User: I have two sequences, numbered sequentially along each chain. The target, a ubiquitin-like domain-containing protein from Bursaphelenchus, is MKLLTPESLWNQQEHLEPTVKVPLYLRLPTDDIIRFSLFENQTIRPIYDVMTHQGLSLLDHKLLLQNPHCELEISRSTANMTLYELNIRPNEVIHVIRC
The starting binder, a nanobody, is QVQLVESGGGLVQPGGSLRLSCVASGFTSSIAIMNWFRQAPGKEREFVAGVFTGGNSTYYADSVKGRFTVSRDDAKNTVYLQMNSLKPEDTGVYYCKREDLRTGETLWGQGTQVTVSS

Here is the predicted structure of the unmutated complex.
């Protein structure tokens, strides 16, 4: 997976005052769908919070992203990545898969 | 009957503090994002802060970071906005907004007035 570059690039994007809300979907292993609308400069931590609230072990799962298509490890550091940093596009479906 | 009711607004001097409440009732789903927005006279409604009701994820507008804290009491279906070090530019009507994560439905409260003036 080719992730966003070092913090210098990330800081440049914050300077642009991103206010765009991005609709996205989380597909759980049960095929249930959770609908999010997050700001582009917001981290994906709410996704991890929803997984925990739904009784999913963060240690036993990972996320499948589409752009680029890759598996994202669930960790403290990835919880702090933003939608912009992960290139999450409007209406993207992110899958929760078992490890 | 679903509704959101804000309270706790008022008149305060610069540097003062206020705590706003948003009580949610009639909802059957526990997974939502609760947001605070504000609207100054002659301006558009702007995002202030948000919290996921099932976790600890919060998000703040840059203009309020370090001064405002959003929190919740799930037993009372209430979200709070603790506003410290208030400035005249914080003056406006503060609205609570609920976004249901399962249905995508949104609802606004009626708002509570905050005035910061010496």
């Amino acid at each position: 997976m080719k992730l966003l570059t070092p913090e210098s690039l990330w800081n440049q994007q914050e300077h642009l005052e991103p206010t765009v809300k991005v609709p996205l979907y989380l597909r759980l292993p049960t095929d249930d769908i959770i609908r999010f609308s997050l700001f582009e400069n917001q981290t994906i931590r709410p996704i991890y919070d929803v997984m925990t609230h739904q009784g999913l072990s963060l240690l036993d799962h990972k996320l499948l992203l589409q752009n680029p298509h890759c598996e994202l490890e669930i960790s403290r550091s990835t919880a702090n990545m933003t939608l912009y940093e992960l290139n999450i596009r409007p209406n993207e479906v992110i899958h929760v898969i078992r490890c | 009957q679903v509704q959101l009711v804000e309270s706790g607004g008022g008149l305060v001097q610069p540097g003062g503090s206020l705590r706003l409440s948003c009580v949610a009732s009639g909802f059957t789903s526990s997974i939502a994002i609760m947001n605070w927005f504000r609207q100054a006279p002659g301006k558009e409604r702007e995002f202030v802060a948000g919290v996921f009701t099932g976790g600890n994820s919060t998000y703040y507008a840059d203009s309020v970071k370090g001064r405002f804290t959003v929190s919740r009491d799930d037993a009372k279906n209430t979200v709070y906005l603790q506003m410290n070090s208030l400035k005249p530019e914080d003056t406006g009507v503060y609205y609570c907004k609920r976004e249901d994560l399962r249905t995508g439905e949104t609802l606004w409260g009626q708002g509570t007035q905050v005035t910061v003036s010496s």
Where does the binder sit?

Reply: It sits on a strand of the target, Ile33 to Leu38, and the neighboring helical residues Arg45, Pro46, Asp49, Val50, His53 and Gln54, with Lys21, Phe39, Asn41 and Gln42 at the edge. In the binder's CDR3, Leu101 and Arg102 lie against the target's Ile34 and hydrogen-bond with Arg35, while Glu99 forms a salt bridge with Lys21. In CDR2, Ser57 holds Asp49 and Tyr59 covers Phe39 and Gln42. CDR1 adds Ile31 against His53. All of this, including every effect on binding, is estimated from modeled structures and has yet to be tested by experiment.

User: The first candidate is G104T. Gly104, in CDR3, only grazes the target's Arg35. If we make this mutation, do we lose affinity?

Reply: Yes, predicted affinity falls, so the starting design stays the reference. The model gives no trustworthy placement for Thr104, so its contacts can't be read. Perhaps the added side chain crowds a spot where glycine had none.

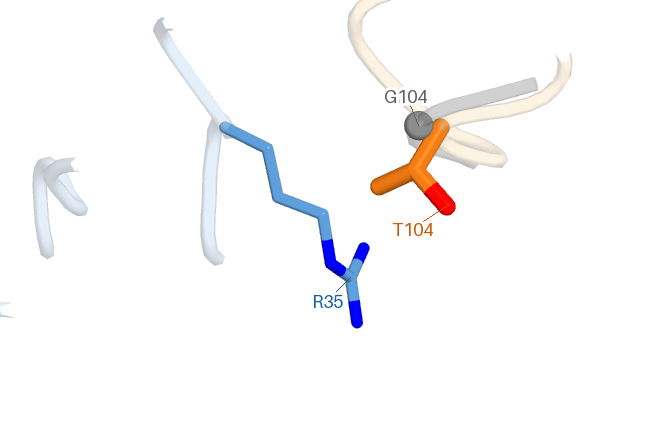
Close-up of G104T near the target's Arg35, laid onto the earlier design's pose, with the old side chain gray, the new one orange and the target's residue blue. Throughout, dashed lines are the polar contacts of just the one model drawn; the discussion ignores those that don't recur across predictions.

User: Next is I31L/N56D/R102K. Ile31 in CDR1 rests on the target's His53. Asn56 in CDR2 gives a backbone hydrogen bond to Asp49. Arg102 in CDR3 covers Ile34, hydrogen-bonds to Arg35 through its backbone and also reaches Gln54. Is the set likely to be harmful to binding?

Reply: No, it is likely beneficial by prediction, and all three mutations carry forward. Leu31 now touches Val50 as well as His53. Lys102 keeps Ile34 and the backbone bond to Arg35 but loses Gln54, and Asp56 merely skims Asp49. The binder's Lys97 also no longer crowds the like-charged Lys21. The wider greasy contact of Leu31 may help, but the three changes can't be separated.

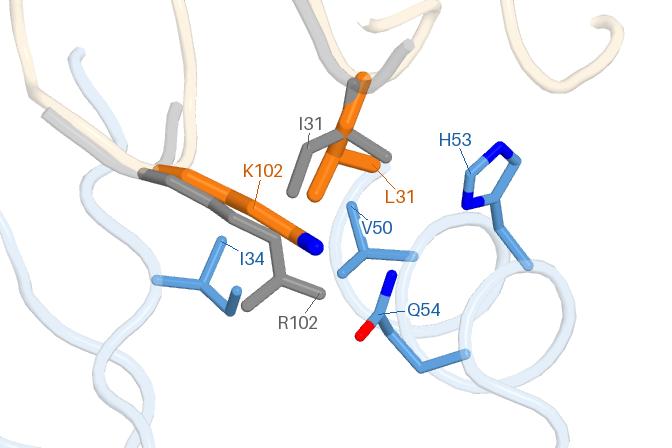
Close-up of I31L and R102K with the target's Ile34, Val50, His53 and Gln54.

User: I'm planning to introduce T53V/Y59F, both in CDR2. Thr53 has no steady target contact, while Tyr59 lies on the target's Phe39 and Gln42 and hydrogen-bonds to Asn41. What happens to binding?

Reply: Predicted binding increases, and both mutations join the best design so far. Val53 gains contact with His53, and Phe59 stays against Phe39, Asn41 and Gln42 without the hydrogen bond. One inference is that extra nonpolar contact outweighs that lost bond, though the pair doesn't show which mutation matters.

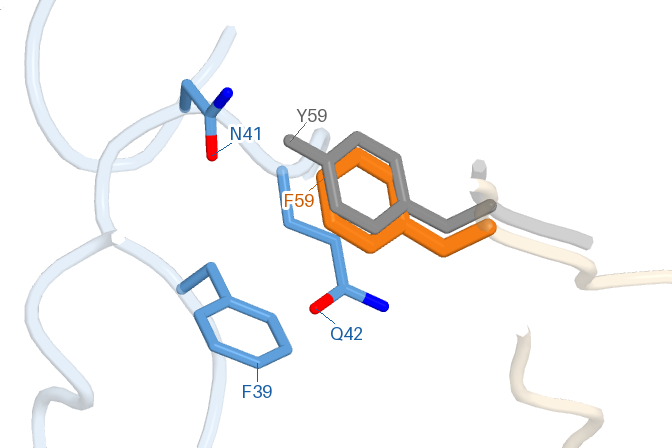
Close-up of Y59F with the target's Phe39, Asn41 and Gln42.

User: Now L101V. Leu101, in CDR3, sits on the target's Ile34 and shares a backbone-to-backbone hydrogen bond with Arg35. Would it leave the binder binding the target any differently from the best design so far?

Reply: Yes, far more weakly, according to the prediction, so Leu101 stays. No reliable pose emerges for Val101. Valine is shorter and branched close to the backbone, so it may fill the space over Ile34 poorly.

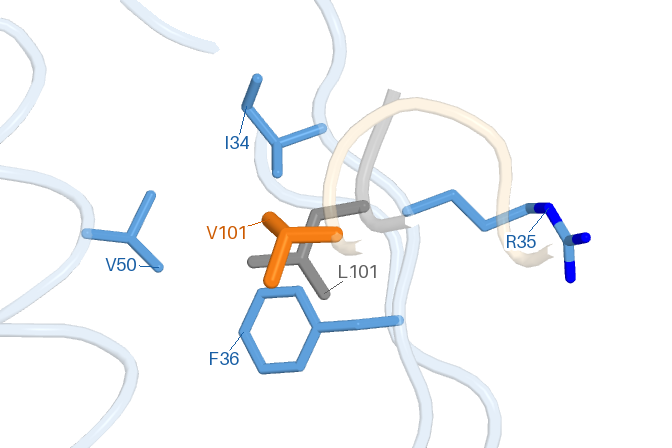
Close-up of L101V with the target's Ile34, Arg35, Phe36 and Val50.

User: Consider L101Y/G104R. Leu101 has the contacts just described, and Gly104 still only brushes Arg35. True or false: with both mutations, the binder no longer binds the target as well as the best design so far?

Reply: True, it is predicted to bind much less well, and neither is kept. The model can't place the new side chains dependably. Tyr101 may be too bulky, and Arg104 puts a positive charge near the target's Arg35, but the pair can't be untangled.

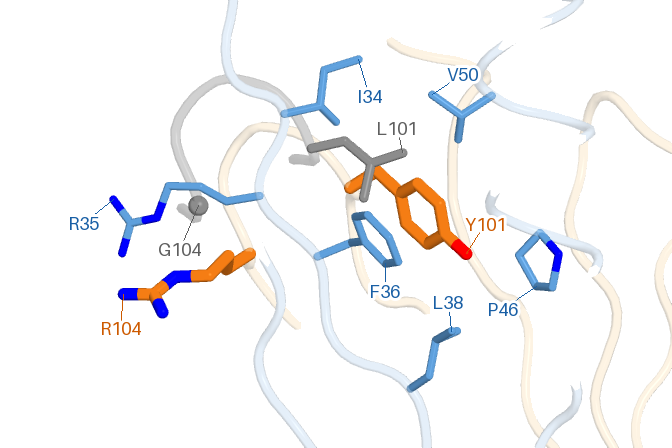
Close-up of L101Y and G104R with the target's Ile34, Arg35, Phe36, Leu38, Pro46 and Val50.

User: What about S57L? Ser57, in CDR2, touches the target's Pro46 and makes two hydrogen bonds to Asp49, one from its backbone. Does the mutation reduce the binder's affinity for the target?

Reply: Yes, the predicted reduction is large, and Ser57 remains. Leu57 has no dependable placement. Its side chain can't hydrogen-bond, so the likely cost is a poorer match to the charged Asp49.

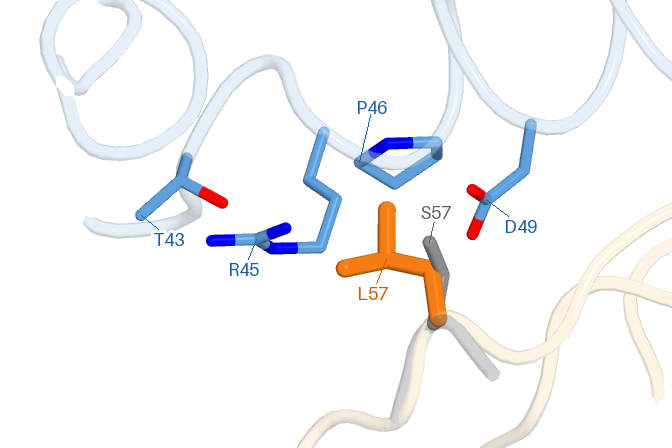
Close-up of S57L with the target's Thr43, Arg45, Pro46 and Asp49, laid onto the earlier design's pose.

User: The next candidate is L31I/K102V/T103E. Leu31 now rests on the target's Val50, Lys102 hydrogen-bonds to Arg35 through its backbone, and Thr103, also in CDR3, lightly meets Arg35. If we make these mutations, do we lose affinity?

Reply: Yes, predicted affinity falls sharply, and the best design so far is unchanged. None of the three new residues can be placed with confidence. Glu103 would bring a charge opposite to Arg35's, so charge alone doesn't account for the loss, and the contacts don't show which mutation is responsible.

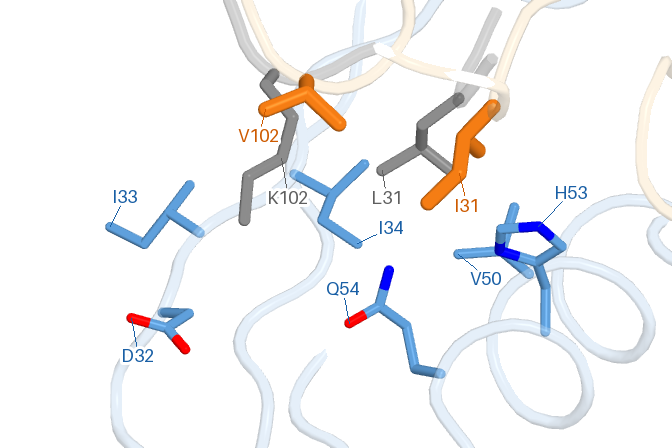
Close-up of L31I and K102V with the target's Asp32, Ile33, Ile34, Val50, His53 and Gln54.

User: Is S30V/L101G likely to be harmful to binding? Ser30 in CDR1 just reaches the target's His53, and Leu101 holds its place on Ile34 with the backbone bond to Arg35.

Reply: Yes, likely very harmful by prediction, so both original residues stay. The pose is again unreliable. Gly101 has no side chain to cover Ile34, which is a plausible cause, although S30V may contribute.

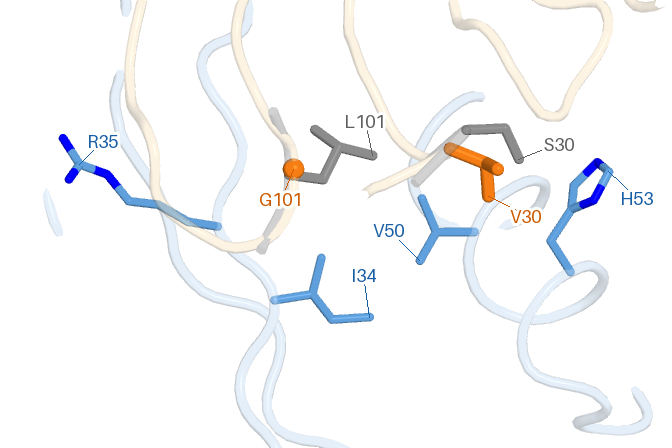
Close-up of S30V and L101G with the target's Ile34, Arg35, Val50 and His53.

User: I'm planning to introduce L101F alone, replacing the leucine that contacts the target's Ile34 and pairs with Arg35's backbone. What happens to binding?

Reply: Predicted binding decreases steeply, and Leu101 is retained. Phe101 can't be placed reliably. It is greasy, so polarity isn't the problem; its rigid, bulky ring may not fit.

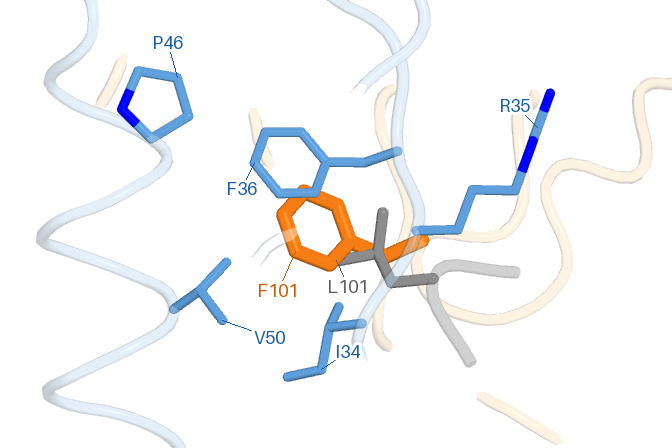
Close-up of L101F with the target's Ile34, Arg35, Phe36, Pro46 and Val50.

User: Now S30R/F59Y/K102R. Ser30 only nears the target's His53, Phe59 covers Phe39, Asn41 and Gln42, and Lys102 gives its backbone bond to Arg35. Would this candidate bind the target any differently from the best design so far?

Reply: Yes, much more weakly, the prediction says, so none is adopted. Yet Tyr59 regains a hydrogen bond to Asn41, Arg102 adds one to Gln54, and the binder's Phe52 moves onto His53. Arg30 finds no steady partner. These contacts don't explain the large drop.

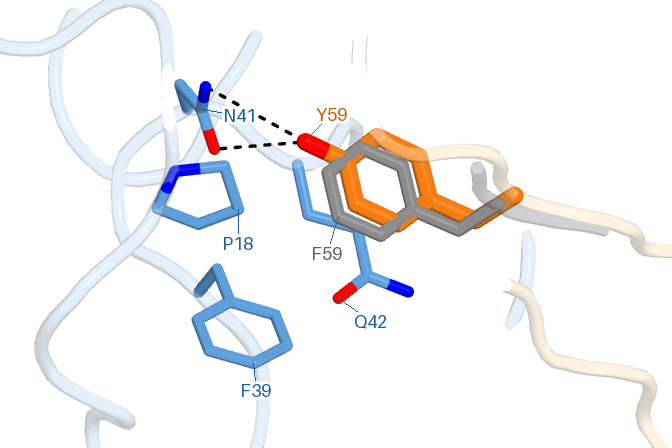
Close-up of F59Y with the target's Pro18, Phe39, Asn41 and Gln42.

User: Take L101M, at the same CDR3 position over the target's Ile34, where leucine also shares the backbone bond with Arg35. True or false: with it, the binder no longer binds the target as well as the best design so far?

Reply: False; it is predicted to bind better, and Met101 carries forward. It touches Ile34, Arg35 and Phe36 and keeps the backbone bond. Elsewhere, the binder's Ile33 meets Ser37, Asn35 hydrogen-bonds to Lys21, and Gly54 gives a backbone hydrogen bond to His53. Methionine's long, flexible, unbranched side chain probably reaches further along the strand.

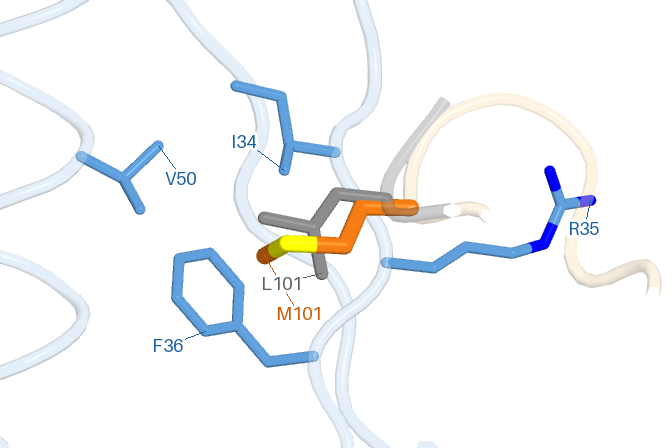
Close-up of L101M with the target's Ile34, Arg35, Phe36 and Val50.

User: Next, L31F/F52L. Leu31 now touches the target's Ile34 and Val50, while Phe52, in CDR2, covers Phe36, Leu38 and Pro46. Does this pair reduce the binder's affinity for the target?

Reply: Yes, it is predicted to reduce it greatly, so both residues revert. Neither replacement has a trustworthy position. Phe31 may be too large and Leu52 gives up an aromatic ring, but the pair leaves the blame undecided.

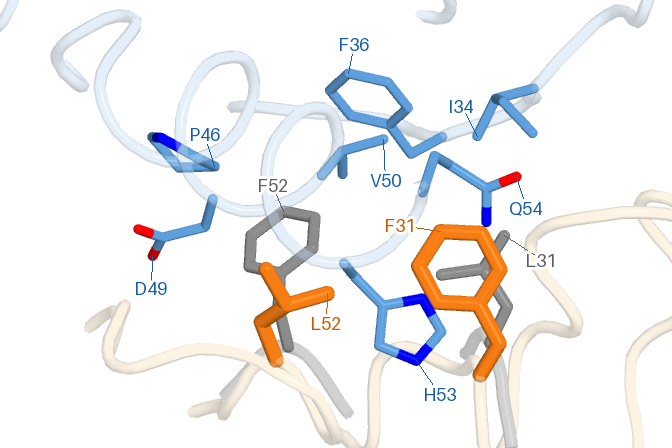
Close-up of L31F and F52L with the target's Ile34, Phe36, Pro46, Asp49, Val50, His53 and Gln54.

User: Then F52I/S57W. Phe52 spans the target's Phe36, Leu38 and Pro46, and Ser57 touches Pro46 and hydrogen-bonds twice to Asp49. If we make both mutations, do we lose affinity?

Reply: Yes, predicted affinity falls, and neither is kept. The whole pose shifts. Ile52 meets Pro46 and Val50, losing Phe36 and Leu38; Trp57 covers Arg45 and Pro46 but drops both bonds to Asp49. The binder's Asp56 moves beside Asp49, making a backbone bond but setting two negative charges close together. Asn35 also loses Lys21. The lost contacts probably outweigh the new ones, with no way to divide the cost.

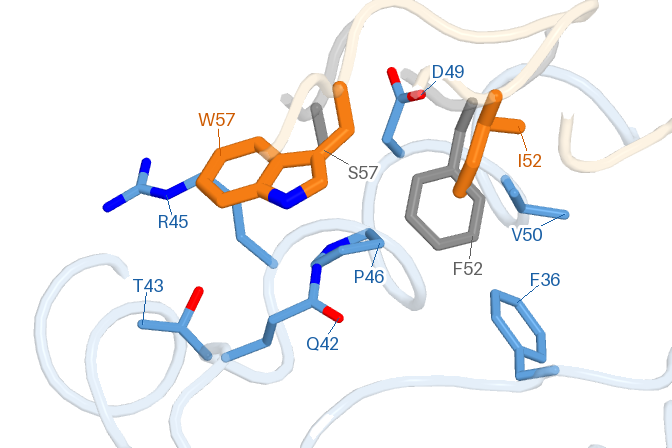
Close-up of F52I and S57W with the target's Phe36, Gln42, Thr43, Arg45, Pro46, Asp49 and Val50.

User: Is G54Y likely to be harmful to binding? Gly54, in CDR2, offers a backbone hydrogen bond to the target's His53.

Reply: No, likely neutral by prediction, so the best design so far keeps glycine. Tyr54 covers Asp49, Val50 and His53, but Gly54's backbone bond goes, as does the binder's Ile33 contact with Ser37. Gains and losses may roughly cancel.

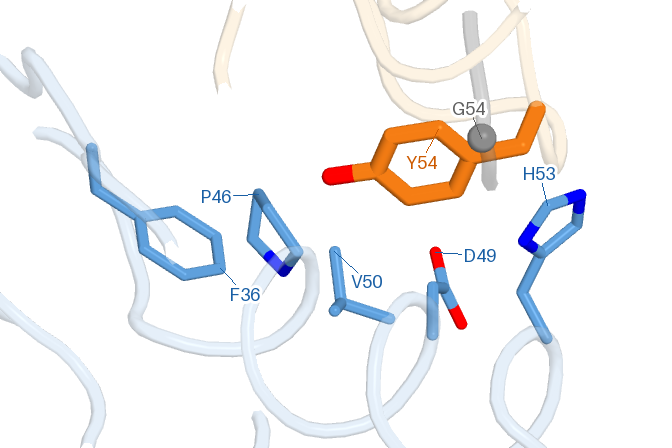
Close-up of G54Y with the target's Phe36, Pro46, Asp49, Val50 and His53.

User: I'm planning to introduce L31Y in CDR1, where leucine rests on the target's Ile34 and Val50. What happens to binding?

Reply: Predicted binding decreases heavily, and Leu31 stays. Tyr31 has no dependable pose. A large side chain with a polar hydroxyl may suit this small greasy patch badly.

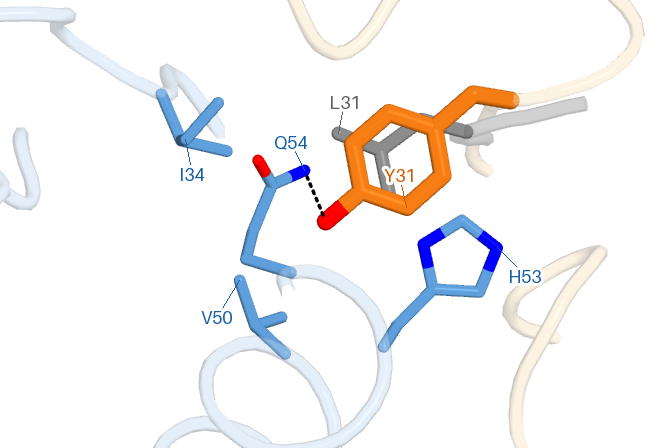
Close-up of L31Y with the target's Ile34, Val50, His53 and Gln54.

User: Now L31I/G55V/K102F. Leu31 has those same two contacts, Gly55 in CDR2 slightly touches the target's Asp49, and Lys102 bonds to Arg35 through its backbone. Would the binder bind the target any differently from the best design so far?

Reply: Yes, far more weakly, as predicted, and all three are dropped. No new contact can be read reliably. Added bulk at 55 and 102 may contribute, but the individual effects stay hidden.

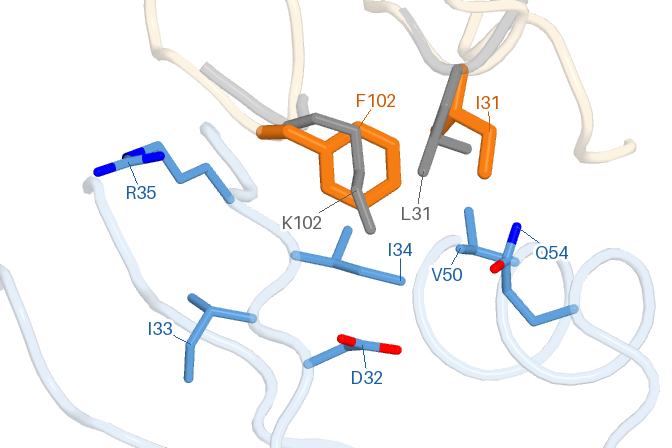
Close-up of L31I and K102F with the target's Asp32, Ile33, Ile34, Arg35, Val50 and Gln54, laid onto the earlier design's pose.

User: Try L31V by itself, again replacing the leucine on the target's Ile34 and Val50. True or false: the binder no longer binds the target as well as the best design so far?

Reply: True, it is predicted to bind less well, so leucine remains. Val31 makes only faint contact with Ile34, Val50, His53 and Gln54. The binder's Lys102 gains Ile34, but Ile33 loses Ser37, Asn35 loses Lys21 and Gly54 loses His53. Valine is probably too short to fill leucine's place.

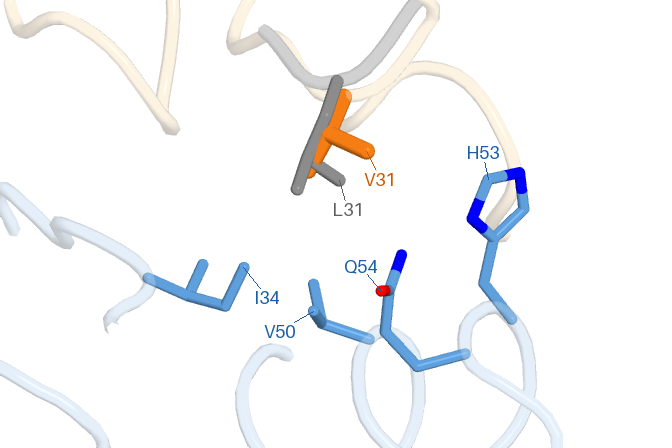
Close-up of L31V with the target's Ile34, Val50, His53 and Gln54.

User: Does T106D reduce the binder's affinity for the target? Thr106 is in CDR3 but has no steady target contact.

Reply: No, it is predicted to raise it, and Asp106 carries forward. Asp106 doesn't touch the target either. The binder's Glu99 gains a hydrogen bond to Ser37, but the contacts don't show how residue 106 brings that about.

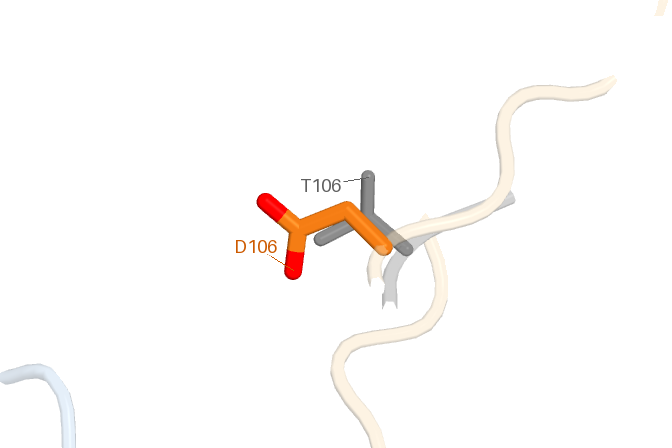
Close-up of T106D, with no target residue close enough to be drawn.

User: And L31S? Leucine still lies on the target's Ile34 and Val50. If we make this mutation, do we lose affinity?

Reply: Yes, predicted affinity falls sharply, and Leu31 is kept. Ser31 can't be placed reliably. It is small and polar, so it likely offers little to two greasy residues.

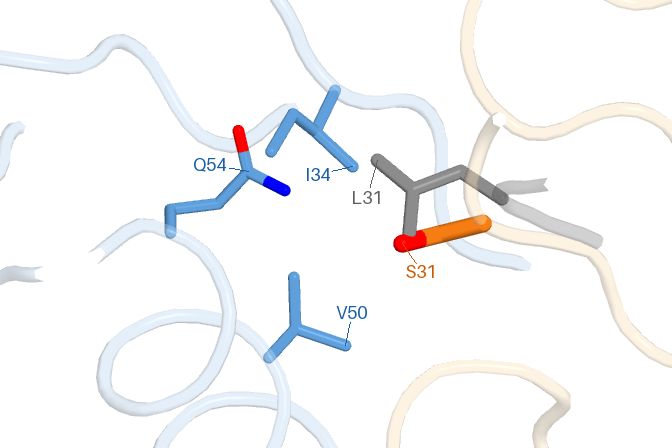
Close-up of L31S with the target's Ile34, Val50 and Gln54, laid onto the earlier design's pose.

User: So which design stands as the overall best?

Reply: The one carrying I31L/T53V/N56D/Y59F/L101M/R102K/T106D, predicted to bind far better than the start: QVQLVESGGGLVQPGGSLRLSCVASGFTSSLAIMNWFRQAPGKEREFVAGVFVGGDSTFYADSVKGRFTVSRDDAKNTVYLQMNSLKPEDTGVYYCKREDMKTGEDLWGQGTQVTVSS

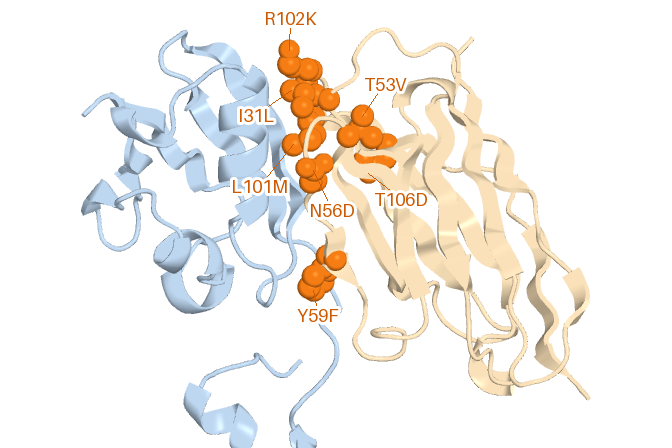
The whole final complex, with the target pale blue, the binder pale orange and the side chains that differ from the start shown as orange spheres.

User: What does this target want from a binder?

Reply: The predictions favor a greasy center with polar anchors around it. At 101, over the target's Ile34, Arg35 and Phe36, they favor a long, flexible side chain: methionine beats leucine, while valine and phenylalanine alone are much worse. Tyrosine and glycine also fail there, though each has a companion mutation.

At 31, facing Ile34 and Val50, leucine is favored. Valine, serine and tyrosine each lose on their own; phenylalanine and a return to isoleucine lose only in combinations. Phe52 is worth keeping over Phe36, Leu38 and Pro46, since both sets replacing it do worse, though neither isolates it.

Around that center, keep Ser57, small and polar, for Asp49: leucine alone is very costly, and tryptophan does poorly alongside F52I. Keep Glu99, whose negative charge pairs with Lys21. At 59, a flat aromatic ring suits Phe39 and Gln42; phenylalanine arrives in a winning pair, but its advantage over tyrosine isn't isolated. Lys102 holds Arg35 through its backbone, and every set that replaces the lysine loses, without proving it essential.

Avoid bulk at Gly104: threonine alone hurts, and arginine fails alongside L101Y. Position 54 is more tolerant, since tyrosine there is neutral. Finally, T106D is a reminder that a residue with no target contact can still shift the prediction.